Changes to an antibody Fv against a Devosia RelE/ParE family toxin

The target is a type II toxin-antitoxin system RelE/ParE family toxin from Devosia.

Target sequence: MKQRSVILLESAKRDLRDLTIWLAKEVSPAVARRYVDNVQSRIATLHLGAERGTIRDAGRALRVIGILPRTSLVFSVDDSHVYILRVLHGGQLFEFDDGDDQVDP

Starting Fv, numbered sequentially along each chain: VH: EVQLVESGGGLVQPGGSLRLSCAASGFTDDFDIMSWVRQAPGKGLEWVASILVDYGVTDYADSVKGRFTISADTSKNTAYLQMNSLRAEDTAVYYCARDDLLDDYLYLWGQGTLVTVSS VL: DIQMTQSPSSLSASVGDRVTITCRASQDIRSYLAWYQQKPGKAPKLLIYSATSLQSGVPSRFSGSGSGTDFTLTISSLQPEDFATYYCQQSYSDPWTFGQGTKVEIK

Here is the predicted structure of the unmutated complex.
Amino acid sequence: MKQRSVILLESAKRDLRDLTIWLAKEVSPAVARRYVDNVQSRIATLHLGAERGTIRDAGRALRVIGILPRTSLVFSVDDSHVYILRVLHGGQLFEFDDGDDQVDP
Amino acid sequence: EVQLVESGGGLVQPGGSLRLSCAASGFTDDFDIMSWVRQAPGKGLEWVASILVDYGVTDYADSVKGRFTISADTSKNTAYLQMNSLRAEDTAVYYCARDDLLDDYLYLWGQGTLVTVSS
Amino acid sequence: DIQMTQSPSSLSASVGDRVTITCRASQDIRSYLAWYQQKPGKAPKLLIYSATSLQSGVPSRFSGSGSGTDFTLTISSLQPEDFATYYCQQSYSDPWTFGQGTKVEIK
Repeated sequence: MKQRSVILLESAKRDLRDLTIWLAKEVSPAVARRYVDNVQSRIATLHLGAERGTIRDAGRALRVIGILPRTSLVFSVDDSHVYILRVLHGGQLFEFDDGDDQVDP
Repeated sequence: EVQLVESGGGLVQPGGSLRLSCAASGFTDDFDIMSWVRQAPGKGLEWVASILVDYGVTDYADSVKGRFTISADTSKNTAYLQMNSLRAEDTAVYYCARDDLLDDYLYLWGQGTLVTVSS
Repeated sequence: DIQMTQSPSSLSASVGDRVTITCRASQDIRSYLAWYQQKPGKAPKLLIYSATSLQSGVPSRFSGSGSGTDFTLTISSLQPEDFATYYCQQSYSDPWTFGQGTKVEIK
């Protein structure tokens, strides 16, 4: 199984920050920490077996996987890296073709 | 270099009120959490309250709910603990301490301010 | 609430001794555990976070281990400045709770 470095892009870091704040406000800081720790753990598993999930944007070779109930990753994979583009929670939308069409996660 | 300085402690009668302040040298981002932890004379540590500073998200120990209110003023880099309906068992050194939403440990502490509730 | 029980409540040891303090949580807290040192008349100071991670500026003779419910703070070679009370604290669930403390006295 090919081993790769997992890189969170700035857009994914922003998604995690927003998710963390939202959970802290809606539930509690403790729940936010635990959930986000779980999300980060699941992201880290992509260092092995990252060639998985549904390819949703063949032009950009983006993949989507569900990692927890109501949480999905959008990422791309090359020979040595996995680039995490987005961390989607709940009904968040991701635009795949420069804003032409949207796919509901 | 970065310091937390508590103030406002003192002697107060049961049923009285007191407001503690915790001045920080600055908040660095919107994940800053300020907490109050108290220590009764000769006793251990007890968490009292926390606030996620930029968003005003608060939490309280059951022993102080309804009596204490934590708040913050980001323009002054200061957190506050309003203590009402004080009881003898609230007598303690009150420390403010700093935490981060993504990290769950109190990495910076002030030197504490003594609150004595006595007739 | 999660109860944190420390053992022993106090101990005496000589400079150079290996000292072990244990902390038990009443339920699984994974690795959401910190250790603090408090010297008489002073504020607590963070030593270990996330059960095993050494805080910056803390001497390497301090180490933490464990996960789940059983945790250990170890001082590999006790120094005179290590006379203090040590507290564990869980941050897994609200409210945050501390152990009752372990007082370390140097003979």

All structures and binding changes here are computed by a model that judges predicted interfaces, and none is measured.

1. The first mutant is heavy-chain D30→E + D54→S. D30 forms a salt bridge with target R17, while D54 has no steady contact. With these changes, the predicted hold on the target loosens, and the starting design remains the incumbent. The model cannot place the mutant reliably, so there are no new contacts to read, and neither change can be blamed alone.

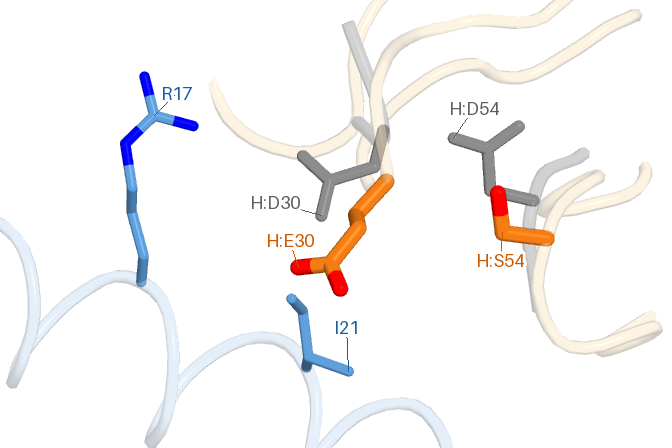
Heavy-chain D30→E + D54→S near target R17 and I21, with old side chains gray, new ones orange and target residues blue. In every panel, a dashed line is a polar contact in that particular model; some don't hold up in repeat predictions, and the text doesn't count them.

2. Light-chain Y32→A removes a ring that lies against target R34 and D37 and hydrogen-bonds to D37. According to the prediction, this mutant binds worse than the incumbent, and it is dropped. Its pose is uncertain, but a methyl group offers neither the surface nor the hydroxyl of tyrosine, which probably accounts for the loss.

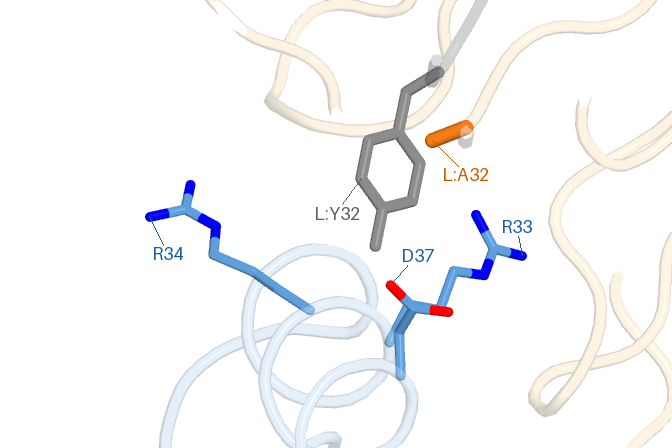
Light-chain Y32→A with target R33, R34 and D37.

3. Next is heavy-chain V57→E + light-chain S93→L. V57 rests against target K25, and S93 only grazes target A30 and R34. Predicted binding moves downward, so the incumbent stays. No dependable pose emerges. A glutamate beside a lysine looks attractive, but valine may be using the lysine's hydrocarbon stem, where a carboxylate fits poorly. The bulkier leucine could equally be responsible.

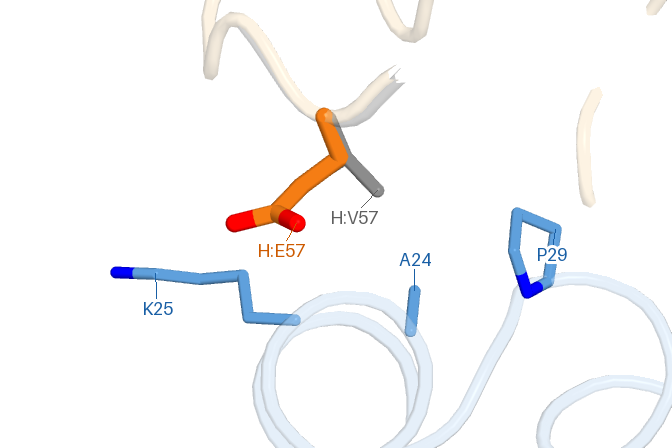
Heavy-chain V57→E, laid onto the earlier design's pose, with target A24, K25 and P29.

4. Heavy-chain F31→E replaces a ring that covers target R17, T20 and I21. Introducing it is predicted to lower binding, and the incumbent keeps its phenylalanine. The model does not settle on a binding mode. This patch of helix probably needs a nonpolar partner, and any attraction to target R17 seems too little to pay for burying a charge.

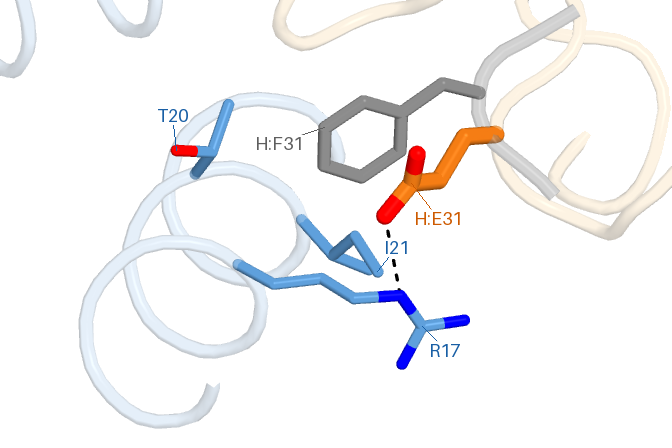
Heavy-chain F31→E with target R17, T20 and I21.

5. Heavy-chain L102→V shortens a side chain that sits against target T20 and V36. Bearing this change, the Fv is expected to bind less strongly than the incumbent, so leucine stays. There is no trustworthy pose to inspect, but valine branches closer to the backbone and may lack the reach to span those target residues.

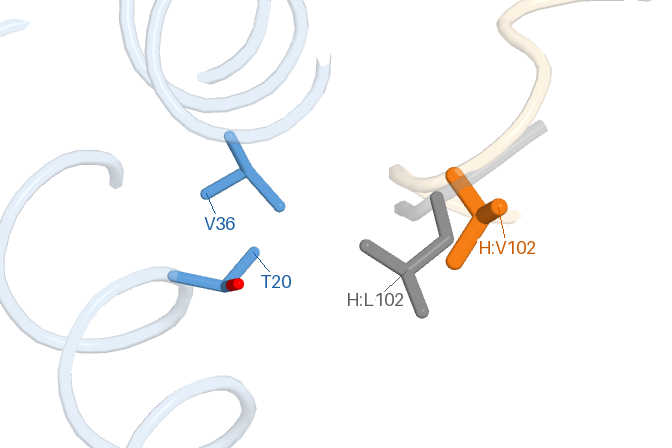
Heavy-chain L102→V, superposed on the earlier design's pose, with target T20 and V36.

6. This mutant combines heavy-chain D30→E + M34→I + D99→Q with light-chain S31→K. D30 pairs with target R17 and D99 with target R33, both through salt bridges, while M34 and S31 make no steady contact. Against the incumbent, the mutant ranks higher for predicted binding, and all four changes are carried forward. Heavy-chain E30 keeps the salt bridge and also leans on target R17 and I21, and light-chain K31 gains a salt bridge to target D37. Heavy-chain I34 has no steady contact, Q99 only brushes target R33, and heavy-chain D104 loses its packing there. The new contacts may outweigh those lost, but no change is isolated. Since D30→E also appears in mutant 1, its value on its own is unknown.

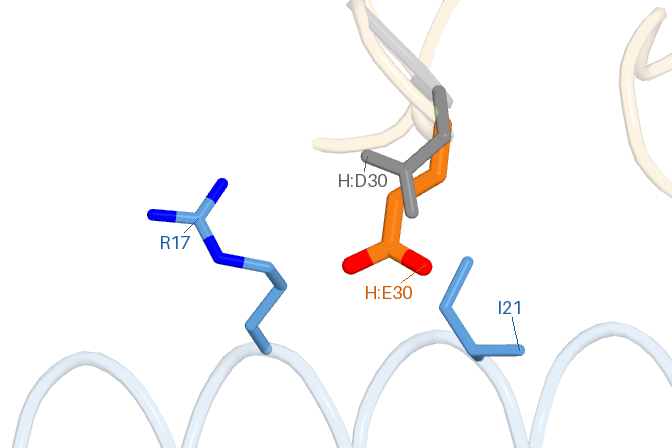
Heavy-chain D30→E with target R17 and I21.

7. Heavy-chain L101→K + L102→M + D103→P comes together with light-chain R30→G. L101 nestles against target T20, A24 and P29 and makes a backbone hydrogen bond to target R33. L102 meets target T20 and V36, D103 skims target R33, and light-chain R30 has no steady partner. The modelled hold loosens greatly, and the incumbent stands. The mutant cannot be positioned with confidence. Lysine brings charge to a largely nonpolar patch, and proline may distort CDR-H3, but these effects cannot be separated from those of the other changes.

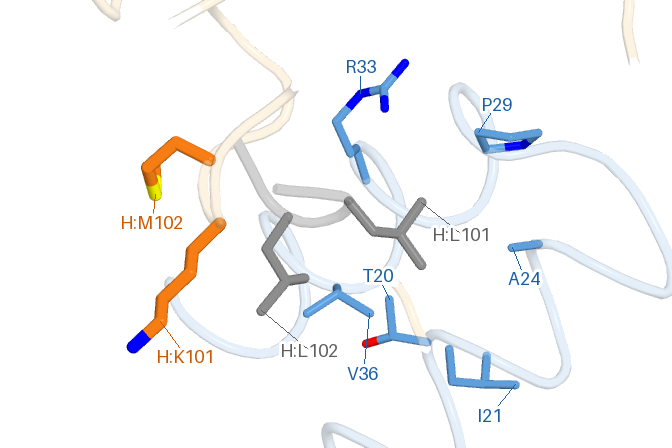
Heavy-chain L101→K + L102→M, laid onto the earlier design's pose, with target T20, I21, A24, P29, R33 and V36.

8. Light-chain W96→V removes a large CDR-L3 ring that makes only glancing contact with target R33. The prediction has this mutant binding far worse than the incumbent, and it is set aside. No reliable pose is found, and so faint a contact does not explain so large a loss. The tryptophan may support the neighbouring loops in this version of the Fv.

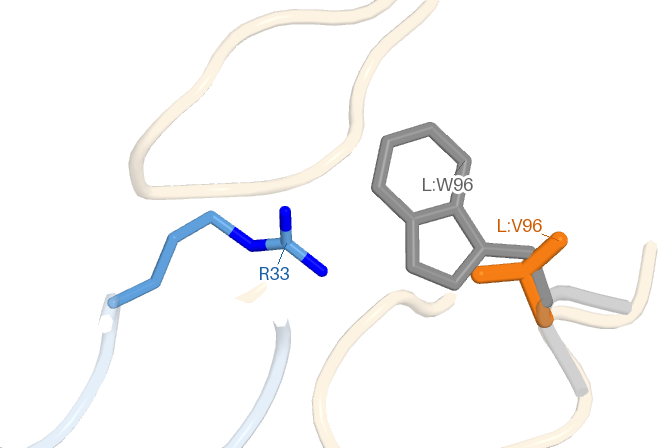
Light-chain W96→V, superposed on the earlier design's pose, with target R33.

9. Heavy-chain D54→S + light-chain P95→A alters two residues with no steady target contact. Computed binding moves sharply upward, and this mutant becomes the incumbent. Neither new residue engages the target, but contacts appear elsewhere in CDR-L3. Light-chain S91 makes a backbone hydrogen bond to target R33, and light-chain D94 hydrogen-bonds to target S28 and the backbone of target A30. Removing the proline plausibly lets this loop settle against the target. That remains an inference, because neither change is tested alone.

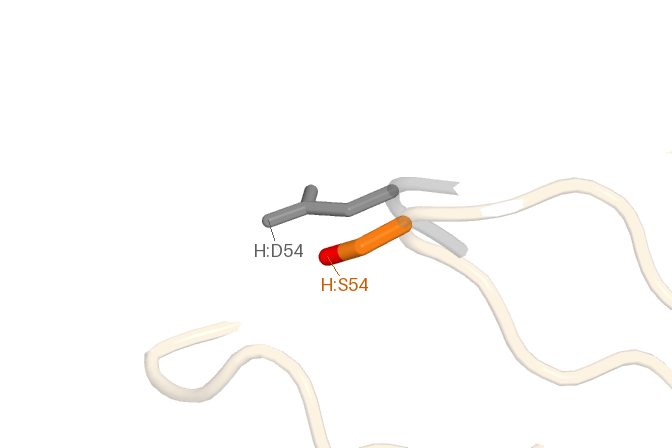
Heavy-chain D54→S, with no target residue close enough to be drawn.

10. Heavy-chain E30→W replaces the glutamate that forms a salt bridge with target R17. Introducing tryptophan lowers predicted binding, so the incumbent is retained. The indole lies against target R17, but the charge pairing is gone. Ring contact with this arginine appears to be a poor exchange for a complementary charge.

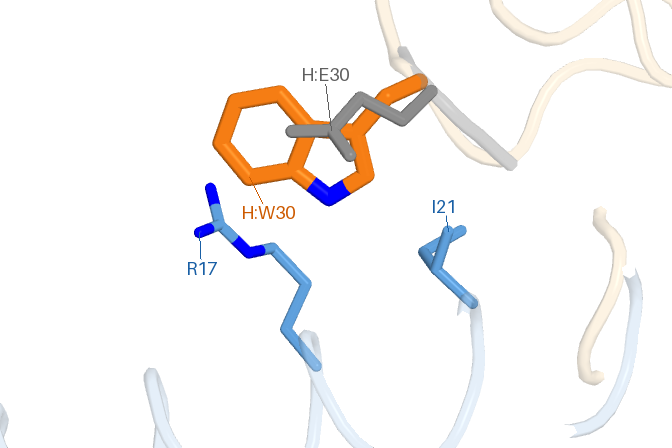
Heavy-chain E30→W with target R17 and I21.

11. Light-chain Y32→H revisits the tyrosine that rests on target R34 and hydrogen-bonds to target D37. Bearing histidine, the Fv is predicted to bind much less strongly than the incumbent, and the change is discarded. H32 scarcely reaches target D37, and the backbone hydrogen bonds from heavy-chain D103 and light-chain S91 to target R33 disappear. Taken with the alanine mutant, this suggests that tyrosine's length and hydroxyl matter both locally and for seating the adjacent loops.

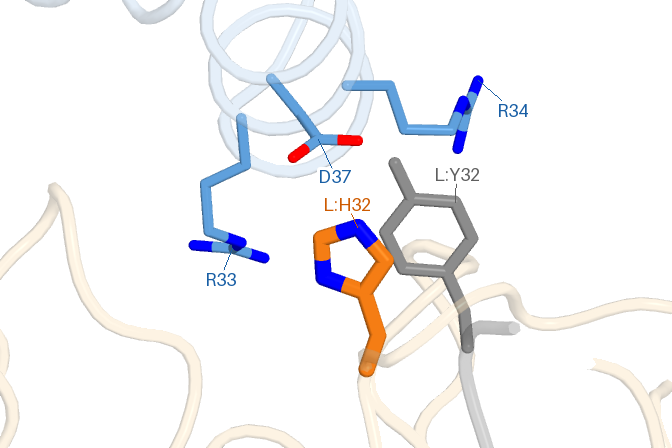
Light-chain Y32→H with target R33, R34 and D37.

12. Light-chain Y92→F takes the hydroxyl from a residue that lies along target R34 and makes a backbone hydrogen bond to it. Compared with the incumbent, the mutant ranks about equally for predicted binding, and tyrosine stays. Phenylalanine preserves both interactions. The ring and main chain seem to do the work here, leaving the hydroxyl dispensable.

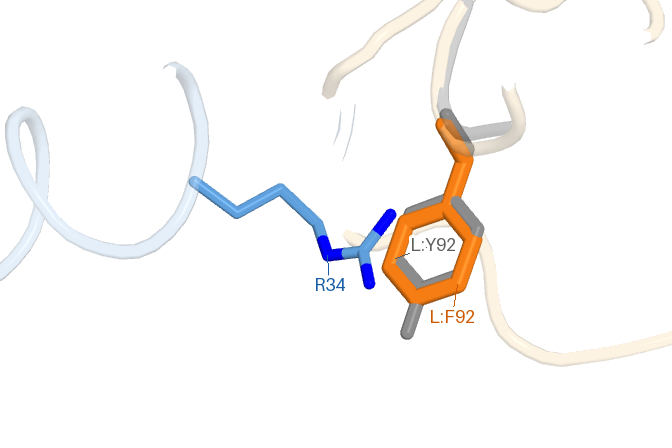
Light-chain Y92→F with target R34.

13. In heavy-chain F31→L + light-chain K31→S, the outgoing phenylalanine contacts target R17, T20 and I21, and the outgoing lysine forms a salt bridge with target D37. The predicted hold is essentially unchanged, and the incumbent remains. Leucine still touches target R17 and I21 but not T20, serine has no steady contact, and heavy-chain L102 loses target V36. Unless the changes offset each other, neither the aromatic ring nor this salt bridge seems essential.

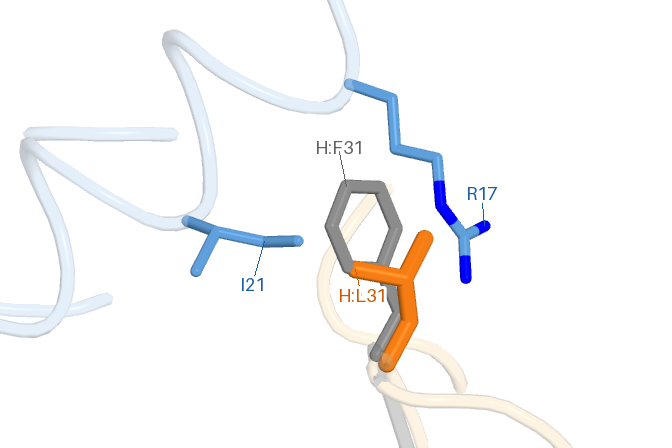
Heavy-chain F31→L, with the old binder laid onto the new pose, beside target R17 and I21.

14. Heavy-chain F31→L now comes alone, again replacing the ring over target R17, T20 and I21. According to the prediction, it binds about as well as the incumbent, which stays. Leucine retains target R17 and I21. Elsewhere, heavy-chain V57 loses target P29, heavy-chain L102 loses target V36, and heavy-chain D103 loses its backbone hydrogen bond to target R33, at no evident cost. Given the glutamate result, this position appears to need nonpolar bulk more than aromaticity. The similarity to mutant 13 also implies that light-chain K31 adds little, at least alongside this leucine.

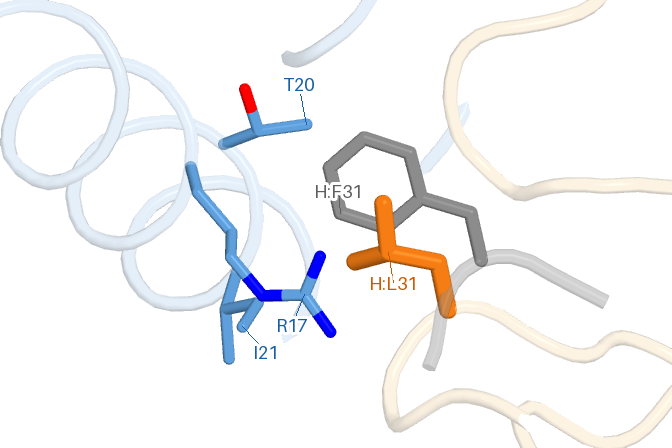
Heavy-chain F31→L with target R17, T20 and I21.

15. Light-chain W96→V is tried on the present incumbent, where the tryptophan has no steady target contact. Predicted binding moves upward, and the mutant becomes the incumbent. Valine makes no steady contact either, but light-chain Y32 gains packing against target R33. The same change is strongly unfavourable in mutant 8, and the backgrounds differ only by heavy-chain D54→S + light-chain P95→A. Perhaps, once the adjacent proline is gone, CDR-L3 no longer needs the tryptophan's support and a smaller residue lets it fit more closely.

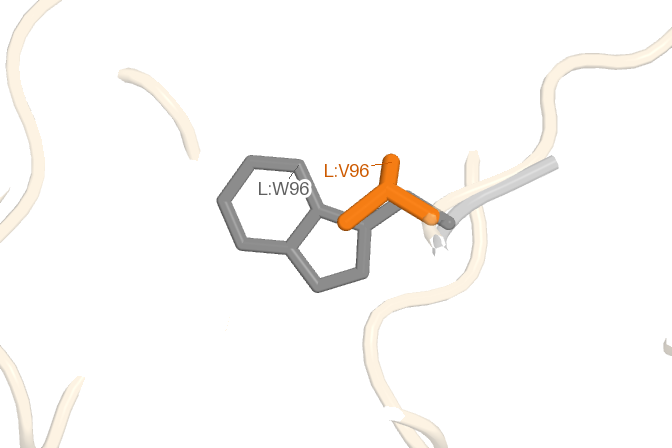
Light-chain W96→V, with no target residue near enough to be drawn.

Mutant 15 is the best design overall, carrying heavy-chain D30→E + M34→I + D54→S + D99→Q and light-chain S31→K + P95→A + W96→V. Its predicted binding is far better than that of the starting Fv, and its interface is modelled with moderate confidence.

Final Fv: VH: EVQLVESGGGLVQPGGSLRLSCAASGFTDEFDIISWVRQAPGKGLEWVASILVSYGVTDYADSVKGRFTISADTSKNTAYLQMNSLRAEDTAVYYCARQDLLDDYLYLWGQGTLVTVSS VL: DIQMTQSPSSLSASVGDRVTITCRASQDIRKYLAWYQQKPGKAPKLLIYSATSLQSGVPSRFSGSGSGTDFTLTISSLQPEDFATYYCQQSYSDAVTFGQGTKVEIK

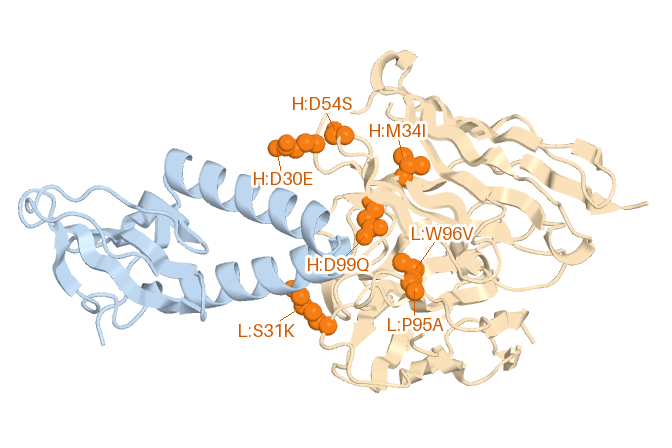
The whole final complex, with the target pale blue, the binder pale orange and side chains that differ from the start as orange spheres.

Against this target, the predictions favor nonpolar packing flanked by charge pairs and hydrogen bonds. Target R17 is best met by an acid at heavy-chain 30, joined in the final model by heavy-chain D29. The surface formed by target T20, I21, A24, P29 and V36 suits hydrophobic residues, with phenylalanine or leucine at heavy-chain 31 and leucine at heavy-chain 102. Heavy-chain L101, Y55 and V57 complete the cover out to target K25, although none is tested alone.

Around target R33, R34 and D37, the predictions favor tyrosine at light-chain 32 and accept either tyrosine or phenylalanine at light-chain 92. Target R33 is held through backbone hydrogen bonds involving heavy-chain L101 and D103 and light-chain S91, while light-chain D94 reaches target S28 and A30. The salt bridge from light-chain K31 looks optional.

The predictions argue against an acid at heavy-chain 31, tryptophan at heavy-chain 30, valine at heavy-chain 102 and a shorter side chain at light-chain 32. They also reward attention to residues that make no steady contact with the target. Valine at light-chain 96 is favored only in the background carrying light-chain A95 and heavy-chain S54, so a rejected change can deserve another look once its neighbours have changed.